Designing a minibinder for a Mycoplasma DNA methyltransferase

Target, the site-specific DNA-methyltransferase (adenine-specific) of Mycoplasma miroungigenitalium, possibly a single domain: MYRTFHRRRSSFFHIQPKDFIINDINSELINTYKCFTNKRNYNGLIKILENHALNHNDEYFYEIRYLDRDSNFSLLTRPERAARLIYLNKSCFNGLYRVNKKGFFNVPSGKKNIVKLFDNENFDSI

Starting binder, 63 residues: MEEEEEEEEEVDYENLKKLRGFFYELYKSALKKYGDEFSPENRAKLEKIYKQIDKEIEEKLKQ

The two are predicted to dock like this:
């Protein structure tokens, strides 16, 4: 949220939101990897991804994106967090990764009617 | 009870190949968006975790 200037330069150039971004990215990578290395978590992940694909539209995209702003975000299971990461990446504008100063994902919808997240064959588009 | 199913290696190795690609693109996207703003130390933190995971995947794919 709030950044502190620690040097004699202007506060604008030395606000450091990047530390939380790095920690968030690393946390999501580790979580998603753990879903792929445990059969039960992997099966849960695929089921949730299929549900996201079936429900996908612009409104649903913003509901899923909003989850990191909800006070219950910490209650998401490993498969739910991994599915959200993958869904947002495949359904957002240009596959961009961007968060605001509070760490909330803020890339708009890619406005796709159909998204291909996963099928039994693989993640070919990844 | 839940742990009894881990005997099957827990992973479809073909899906690990796709995960490597997804992780690479995510890592590259973060560097493109924020790389010039990261300190050398913060870039090293991101790189370390990515490379550790990628190495573990590579080792599993060799099995």
């Amino acid at each position: 949220m709030y950044r502190t200037f620690h040097r004699r330069r202007s506060s604008f150039f030395h606000i450091q939101p990047k530390d939380f971004i790095i920690n968030d990215i690393n946390s999501e990578l580790i979580n998603t990897y753990k879903c792929f290395t445990n059969k039960r978590n992997y099966n849960g992940l695929i089921k949730i991804l299929e549900n996201h694909a079936l429900n996908h539209n612009d409104e649903y995209f913003y509901e899923i994106r909003y989850l990191d702003r909800d006070s219950n975000f910490s209650l998401l299971t490993r498969p739910e967090r991994a599915a959200r990461l993958i869904y947002l990446n495949k359904s957002c504008f240009n596959g961009l990764y961007r968060v605001n100063k509070k760490g909330f994902f803020n890339v708009p919808s890619g406005k796709k009617n159909i998204v291909k997240l996963f099928d039994n064959e693989n993640f070919d588009s990844i | 009870m839940e742990e009894e199913e881990e005997e099957e290696e827990e992973v479809d190795y073909e899906n690990l190949k796709k995960l490597r690609g997804f992780f690479y693109e995510l890592y590259k996207s973060a560097l493109k968006k924020y790389g010039d703003e990261f300190s050398p130390e913060n870039r090293a933190k991101l790189e370390k975790i990515y490379k550790q995971i990628d190495k573990e995947i590579e080792e599993k794919l060799k099995q």

The site is largely helical and runs from a charged edge at target K18 and D19, across target I22, I25 and L29, to the aromatic target Y33, F36 and Y42. The binder lays two helices over it, with the first also reaching target L85, Y97 and F118.

Every structure here, and every gain, loss or tie, is a computational estimate rather than a measurement. Each design is made from the current lead, which begins as the starting binder. Residues belong to the binder unless marked as the target's.

1. Would you expect G21->V with E56->W to loosen the binder's hold on the target? Prediction: yes, it loosens. In helix 1, G21 has no regular contact, while E56 in helix 2 packs against target Y33 and hydrogen-bonds to it. Tryptophan may be too bulky there, but the design has no reliable pose, and neither replacement can be singled out.

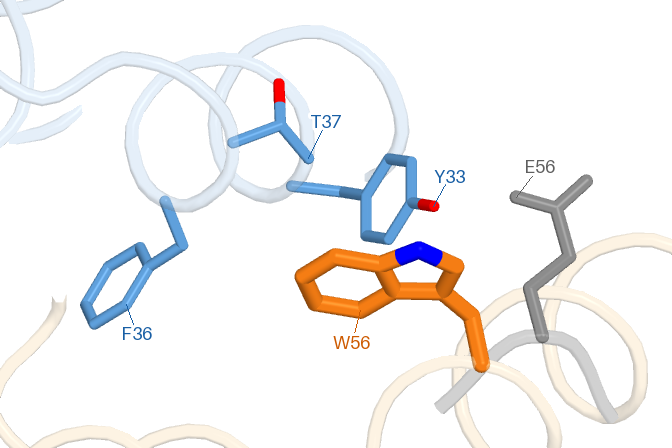
E56->W near target Y33, F36 and T37, with the old side chain gray, the new one orange and target residues blue. Dashes in these pictures mark polar contacts in a single prediction; some don't hold up in repeat predictions, and the text doesn't count them.

2. Which binds more strongly, the design with N15->L and N42->F or the current lead? Prediction: the current lead. N15 in helix 1 hydrogen-bonds to target Y42, and N42 in helix 2 to target D19. Neither new side chain can form such a bond, which may be the cost, although the design's placement is too uncertain to tell.

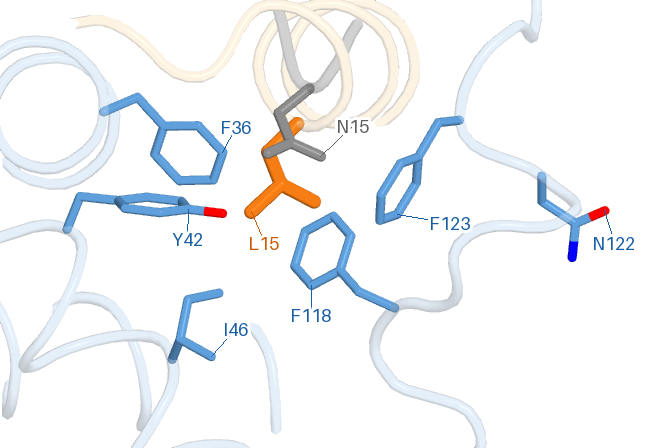
N15->L among target F36, Y42, I46 and F118.

3. Would a design with I49->L and E56->F outcompete the current lead? Prediction: no, it would plausibly lose. I49 in helix 2 rests on target N26 and I30. Leucine changes its branching, while phenylalanine removes the group that bonds to target Y33. No dependable pose emerges to separate these effects.

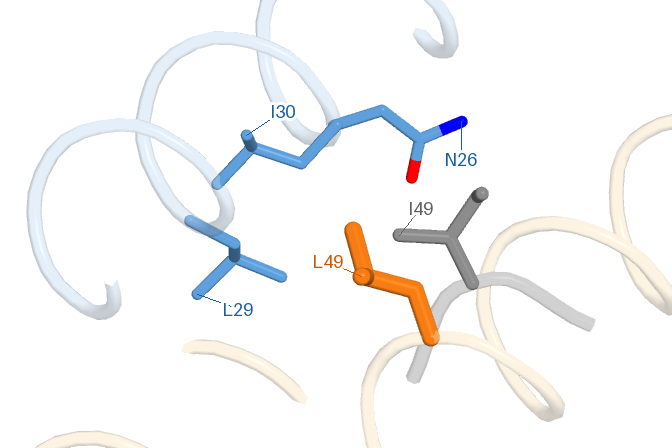
I49->L beside target N26, L29 and I30.

4. How would you characterise binding after G21->R, E25->K, N42->Q and I53->Y? Prediction: greatly improved, and this design becomes the current lead. Positions 21 and 25 make no lasting contact before or after. Q42 keeps the bond to target D19 and the packing on target I22. In helix 2, I53 lay against target L29 and Y33, whereas Y53 lies against target I30 and Y33. The larger ring or the added positive charge might help, but the contacts change little and the credit belongs to the set.

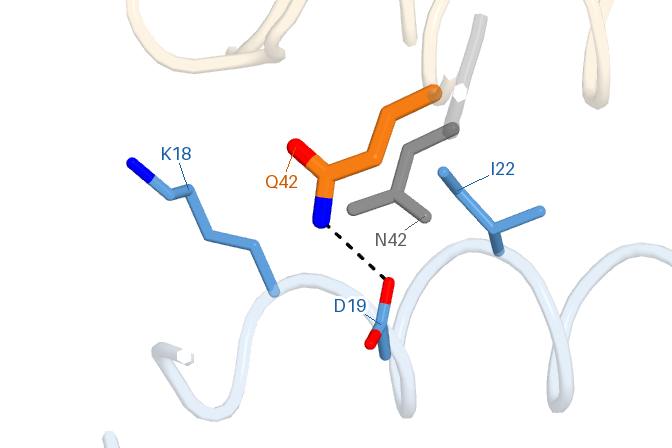
N42->Q beside target K18, D19 and I22.

5. Would you expect I57->K to loosen the hold? Prediction: yes, sharply. I57 in helix 2 packs against target Y33, and with lysine the binder has no well-defined position. A charged side chain is probably a poor substitute for a hydrophobic one against this ring.

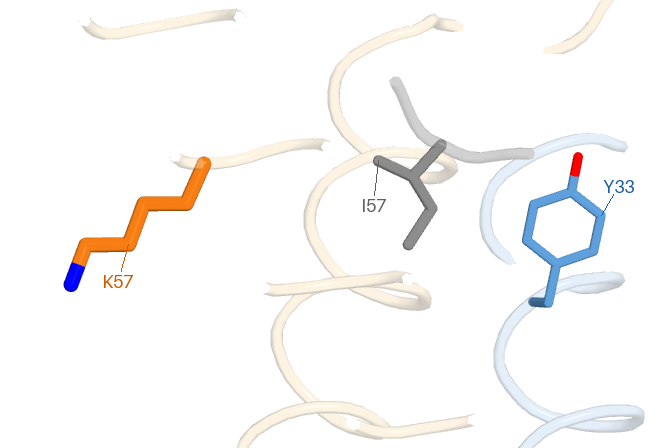
I57->K beside target Y33, with the variant overlaid on the earlier pose.

6. Which binds more strongly, the design with N15->Y and I49->W or the current lead? Prediction: the current lead, by a wide margin. Y15 adds packing on target I46 and F118, trading the bond to target Y42 for one to the backbone of target F118. W49 spreads from target N26 onto target I22 and N23. The contacts do not explain the loss, and they show that touching more of the target need not make a better design.

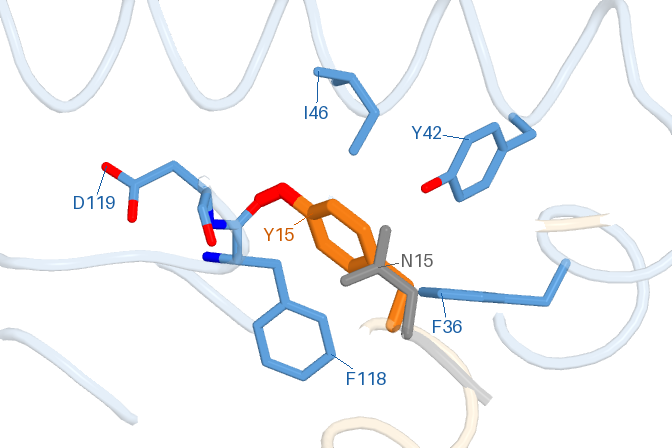
N15->Y among target F36, Y42, I46, F118 and D119.

7. Would E56->M outcompete the current lead? Prediction: yes, plausibly, and it takes over as the current lead. Methionine gives up the hydrogen bond to target Y33 but keeps the packing, so that bond is dispensable. A flexible, uncharged chain probably suits the ring better than glutamate does. It may also fit more easily than tryptophan or phenylalanine, though those appear only alongside other replacements.

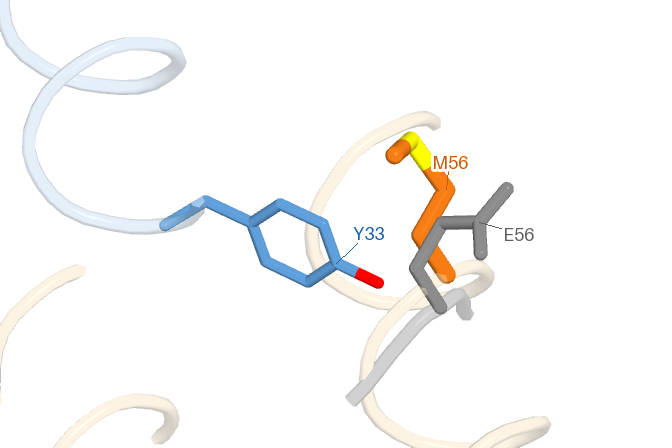
E56->M beside target Y33.

8. How would you characterise binding after Y34->Q? Prediction: severely impaired. Y34 in helix 1 packs against target K18, I21 and R98 and hydrogen-bonds to the backbone of target V99. The glutamine design has no trustworthy pose. Glutamine can also form hydrogen bonds, so what is missing is probably tyrosine's broad, rigid ring and its reach.

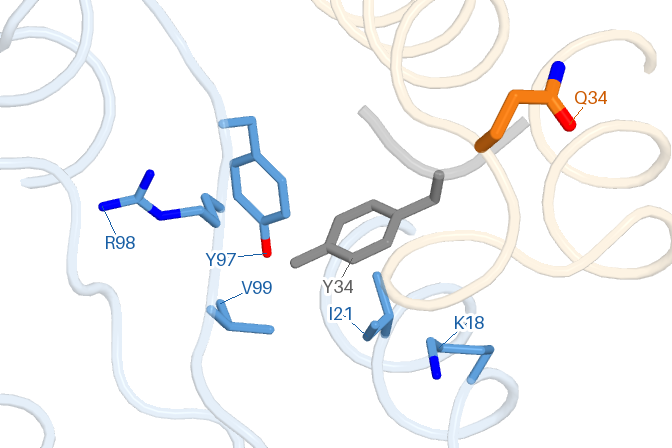
Y34->Q among target K18, I21, Y97, R98 and V99, with the variant overlaid on the earlier pose.

9. Would you expect K18->R with A30->E, both in helix 1, to loosen the hold? Prediction: yes, it loosens. R18 still packs on target F118 but lacks lysine's salt bridge to target D119. A30 only grazes target I25, while E30 packs on target Y97 and bonds to its backbone. Meanwhile, L26 and S29 lose their contacts with target Y97. The missing salt bridge or a charge in hydrophobic surroundings could be responsible.

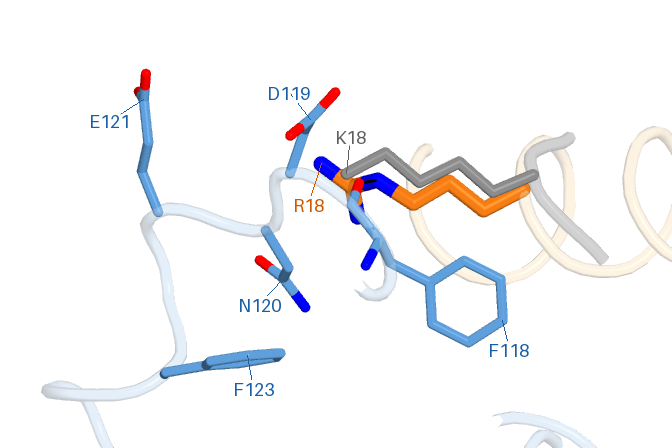
K18->R near target F118, D119 and E121.

10. Which binds more strongly, the design with L19->Q and F38->W or the current lead? Prediction: the current lead, by far. L19 in helix 1 packs against target Y33 and F36, and F38, in the loop between the helices, against target K18 and I22. One hydrophobic contact turns polar and the other grows bulkier. Either could disturb the fit, and there is no credible pose to inspect.

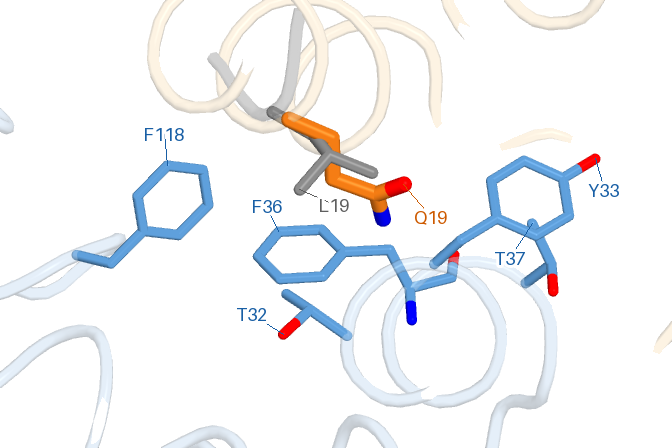
L19->Q near target Y33, F36 and F118, with the variant overlaid on the earlier pose.

11. Would a design with E2->S and A30->I outcompete the current lead? Prediction: yes, plausibly, and both replacements carry forward. Position 2, in the opening loop, stays clear of the target. I30 packs against target I21, I25 and Y97, where alanine hardly reached. Filling this hydrophobic space is a likely explanation, though it is not tested alone. The gain comes even as E37 loses its salt bridge to target K18.

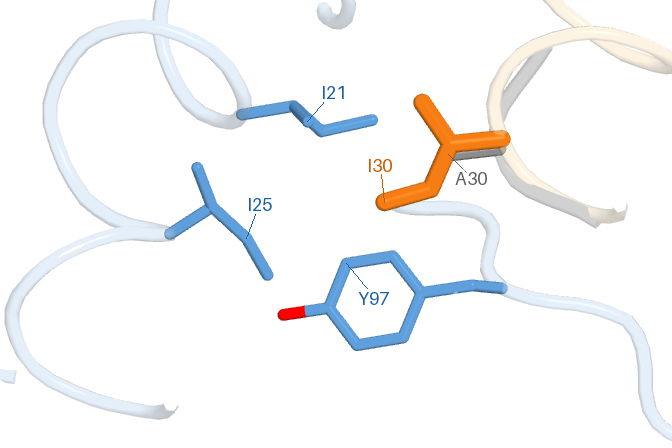
A30->I among target I21, I25 and Y97.

12. How would you characterise binding after L19->V and F38->D? Prediction: heavily impaired. The shorter V19 still meets target Y33 and F36, but D38 keeps none of phenylalanine's packing on target K18 and I22. The binder shifts, and I30 and Y34 lose some contacts too. Losing the ring may unseat this end of the binder, although valine may also contribute.

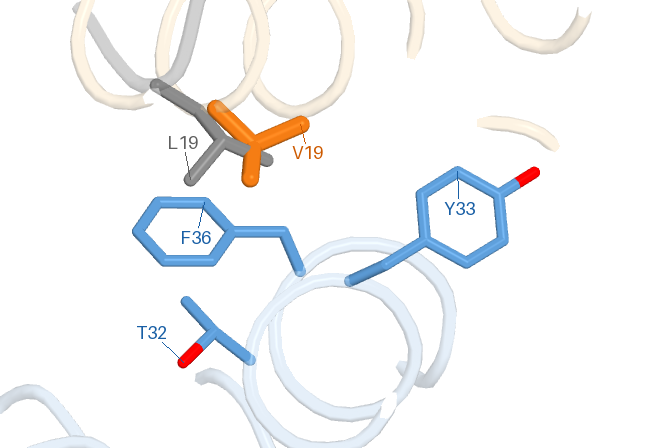
L19->V beside target T32, Y33 and F36.

13. Would you expect K33->V with Q52->K to loosen the hold? Prediction: no, it tightens, making this the current lead. In helix 1, K33 lies against target R98, and V33 keeps that contact while adding target L96. S29 gains bonds to the backbone of target G95 and Y97. Position 52 in helix 2 makes no persistent contact either way. Valine may help by removing a positive charge beside arginine and offering leucine a hydrophobic partner, but a role for K52 remains possible.

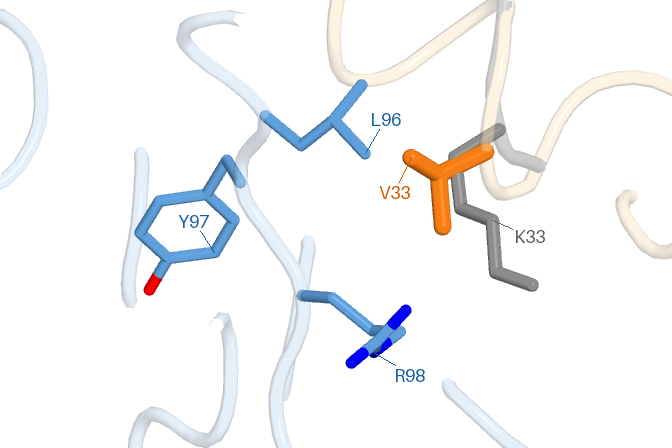
K33->V beside target L96, Y97 and R98.

14. Which binds more strongly, E8->H or the current lead? Prediction: neither, as they look equivalent, so the lead stays. E8 in the opening loop only brushes target T37, N38 and K39, and histidine makes no regular contact. Bonds from E41 and Q42 to target Q16 and P17 also disappear, apparently at little cost.

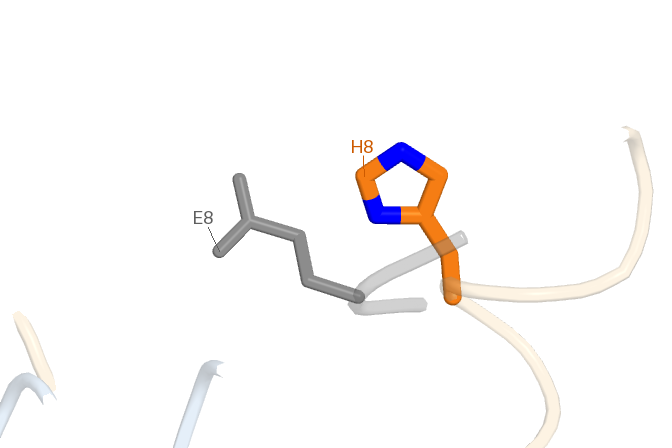
E8->H with the old binder overlaid on the new pose and no target residue near enough to draw.

15. Would E3->K outcompete the current lead? Prediction: plausibly not, since they look evenly matched, and E3 is kept. Neither side chain engages the target from this part of the opening loop, which probably explains why reversing the charge matters so little.

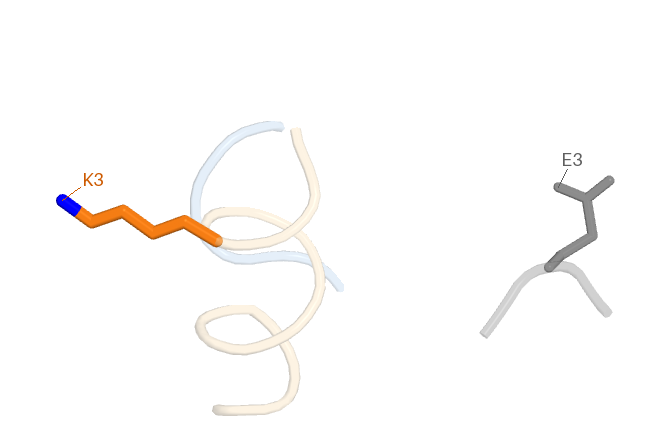
E3->K with the old binder overlaid on the new pose and no target residue near enough to draw.

16. How would you characterise binding after L19->G and F22->Y? Prediction: strongly impaired. L19 packs on target F36 and F118, whereas glycine scarcely reaches target F36 and can also destabilise a helix. One turn along, Y22 keeps phenylalanine's contacts with target I86 and N89 and adds target T32, but loses target L85 and F118. Both replacements plausibly weaken the same hydrophobic cluster.

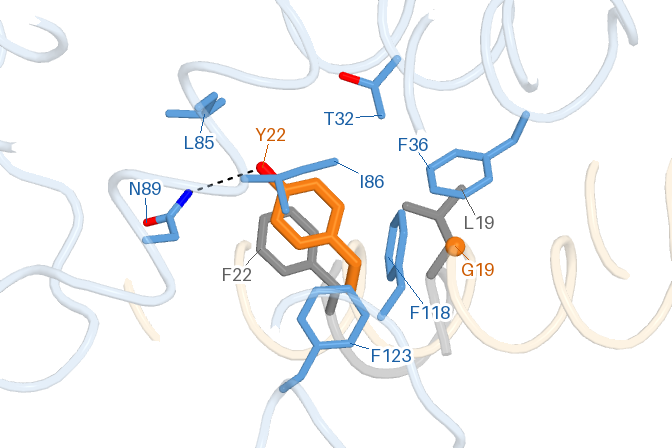
L19->G and F22->Y among target F36, L85, I86, N89 and F118.

17. Would you expect E8->M with L26->I to loosen the hold? Prediction: no, it is about the same, and the current lead remains. M8 just skims target K39. In helix 1, L26 packs on target L85 and Y97, while I26 packs on target I25 and N89. Exchanging one set of partners for another may leave the balance even.

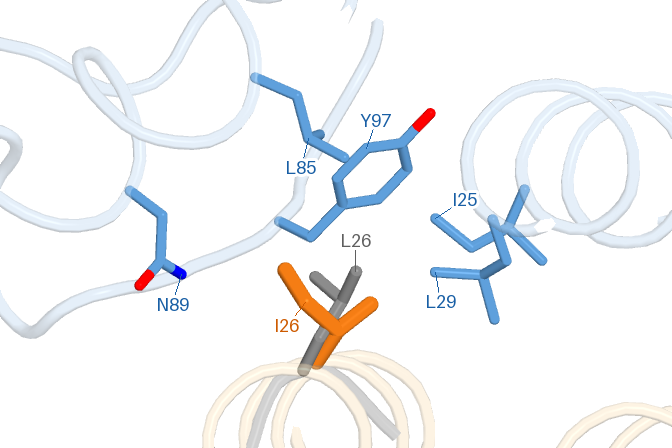
L26->I among target I25, L29, L85, N89 and Y97.

18. Which binds more strongly, the design with I57->S and K60->N or the current lead? Prediction: the current lead. S57 retains little of isoleucine's packing on target Y33. Near the end of helix 2, N60 trades lysine's contact with target T37 for a hydrogen bond to target Y33. The loss fits the earlier I57->K result in suggesting that position 57 needs a hydrophobic side chain, though N60 may share the cost.

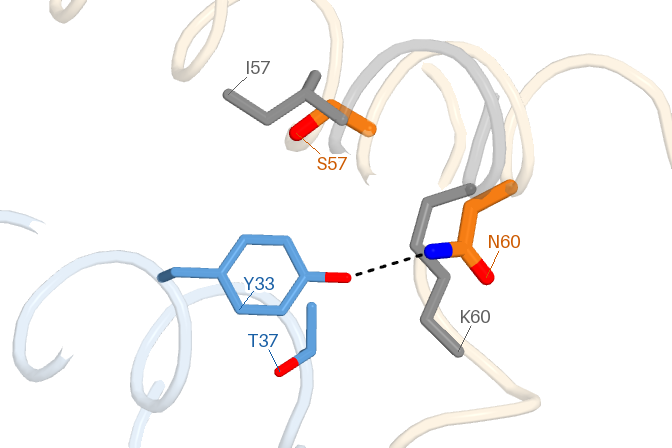
I57->S and K60->N beside target Y33 and T37.

The best overall is design 13, which carries E2->S, G21->R, E25->K, A30->I, K33->V, N42->Q, Q52->K, I53->Y and E56->M. It is predicted to bind far better than the start, with a confidently modelled interface.

Final binder: MSEEEEEEEEVDYENLKKLRRFFYKLYKSILKVYGDEFSPEQRAKLEKIYKKYDKMIEEKLKQ

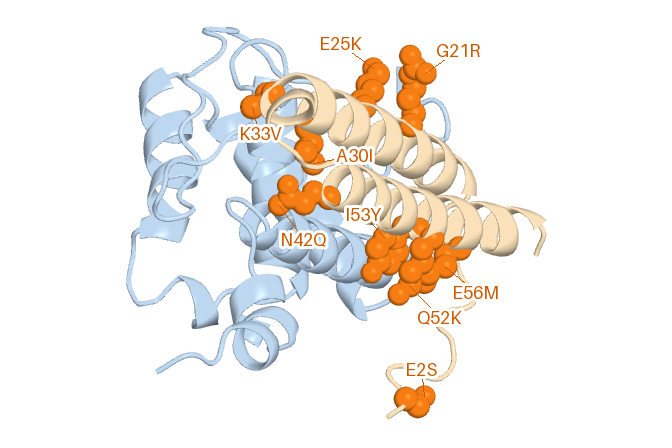
The final complex, with the target pale blue, the binder pale orange and side chains that differ from the start as orange spheres.

For this target, the predictions favor a continuous hydrophobic face. In helix 1, that means L19 and F22 against target F36, L85, I86 and F118, leucine or isoleucine at 26, and I30 and V33 beside the target's L96 to R98 loop. In helix 2, they favor M56 and I57 against target Y33, with Y53 on target L29 and I30. The clearest evidence, from single replacements, supports M56, I57 and Y34, whose ring packs while the residue also bonds to the target backbone. F38 appears worth keeping against target I22.

At the edges, the predictions favor modest polar side chains, with N15 bonding to target Y42 and Q42 to target D19. Positions 3 and 8 tolerate the changes tried. They argue against a charge at 57 and against losing the ring at 34. Less firmly, because the replacements come in pairs, they also argue against smaller or polar residues at 19, a charge at 30, and aromatic bulk at 15, 42, 49 or 56.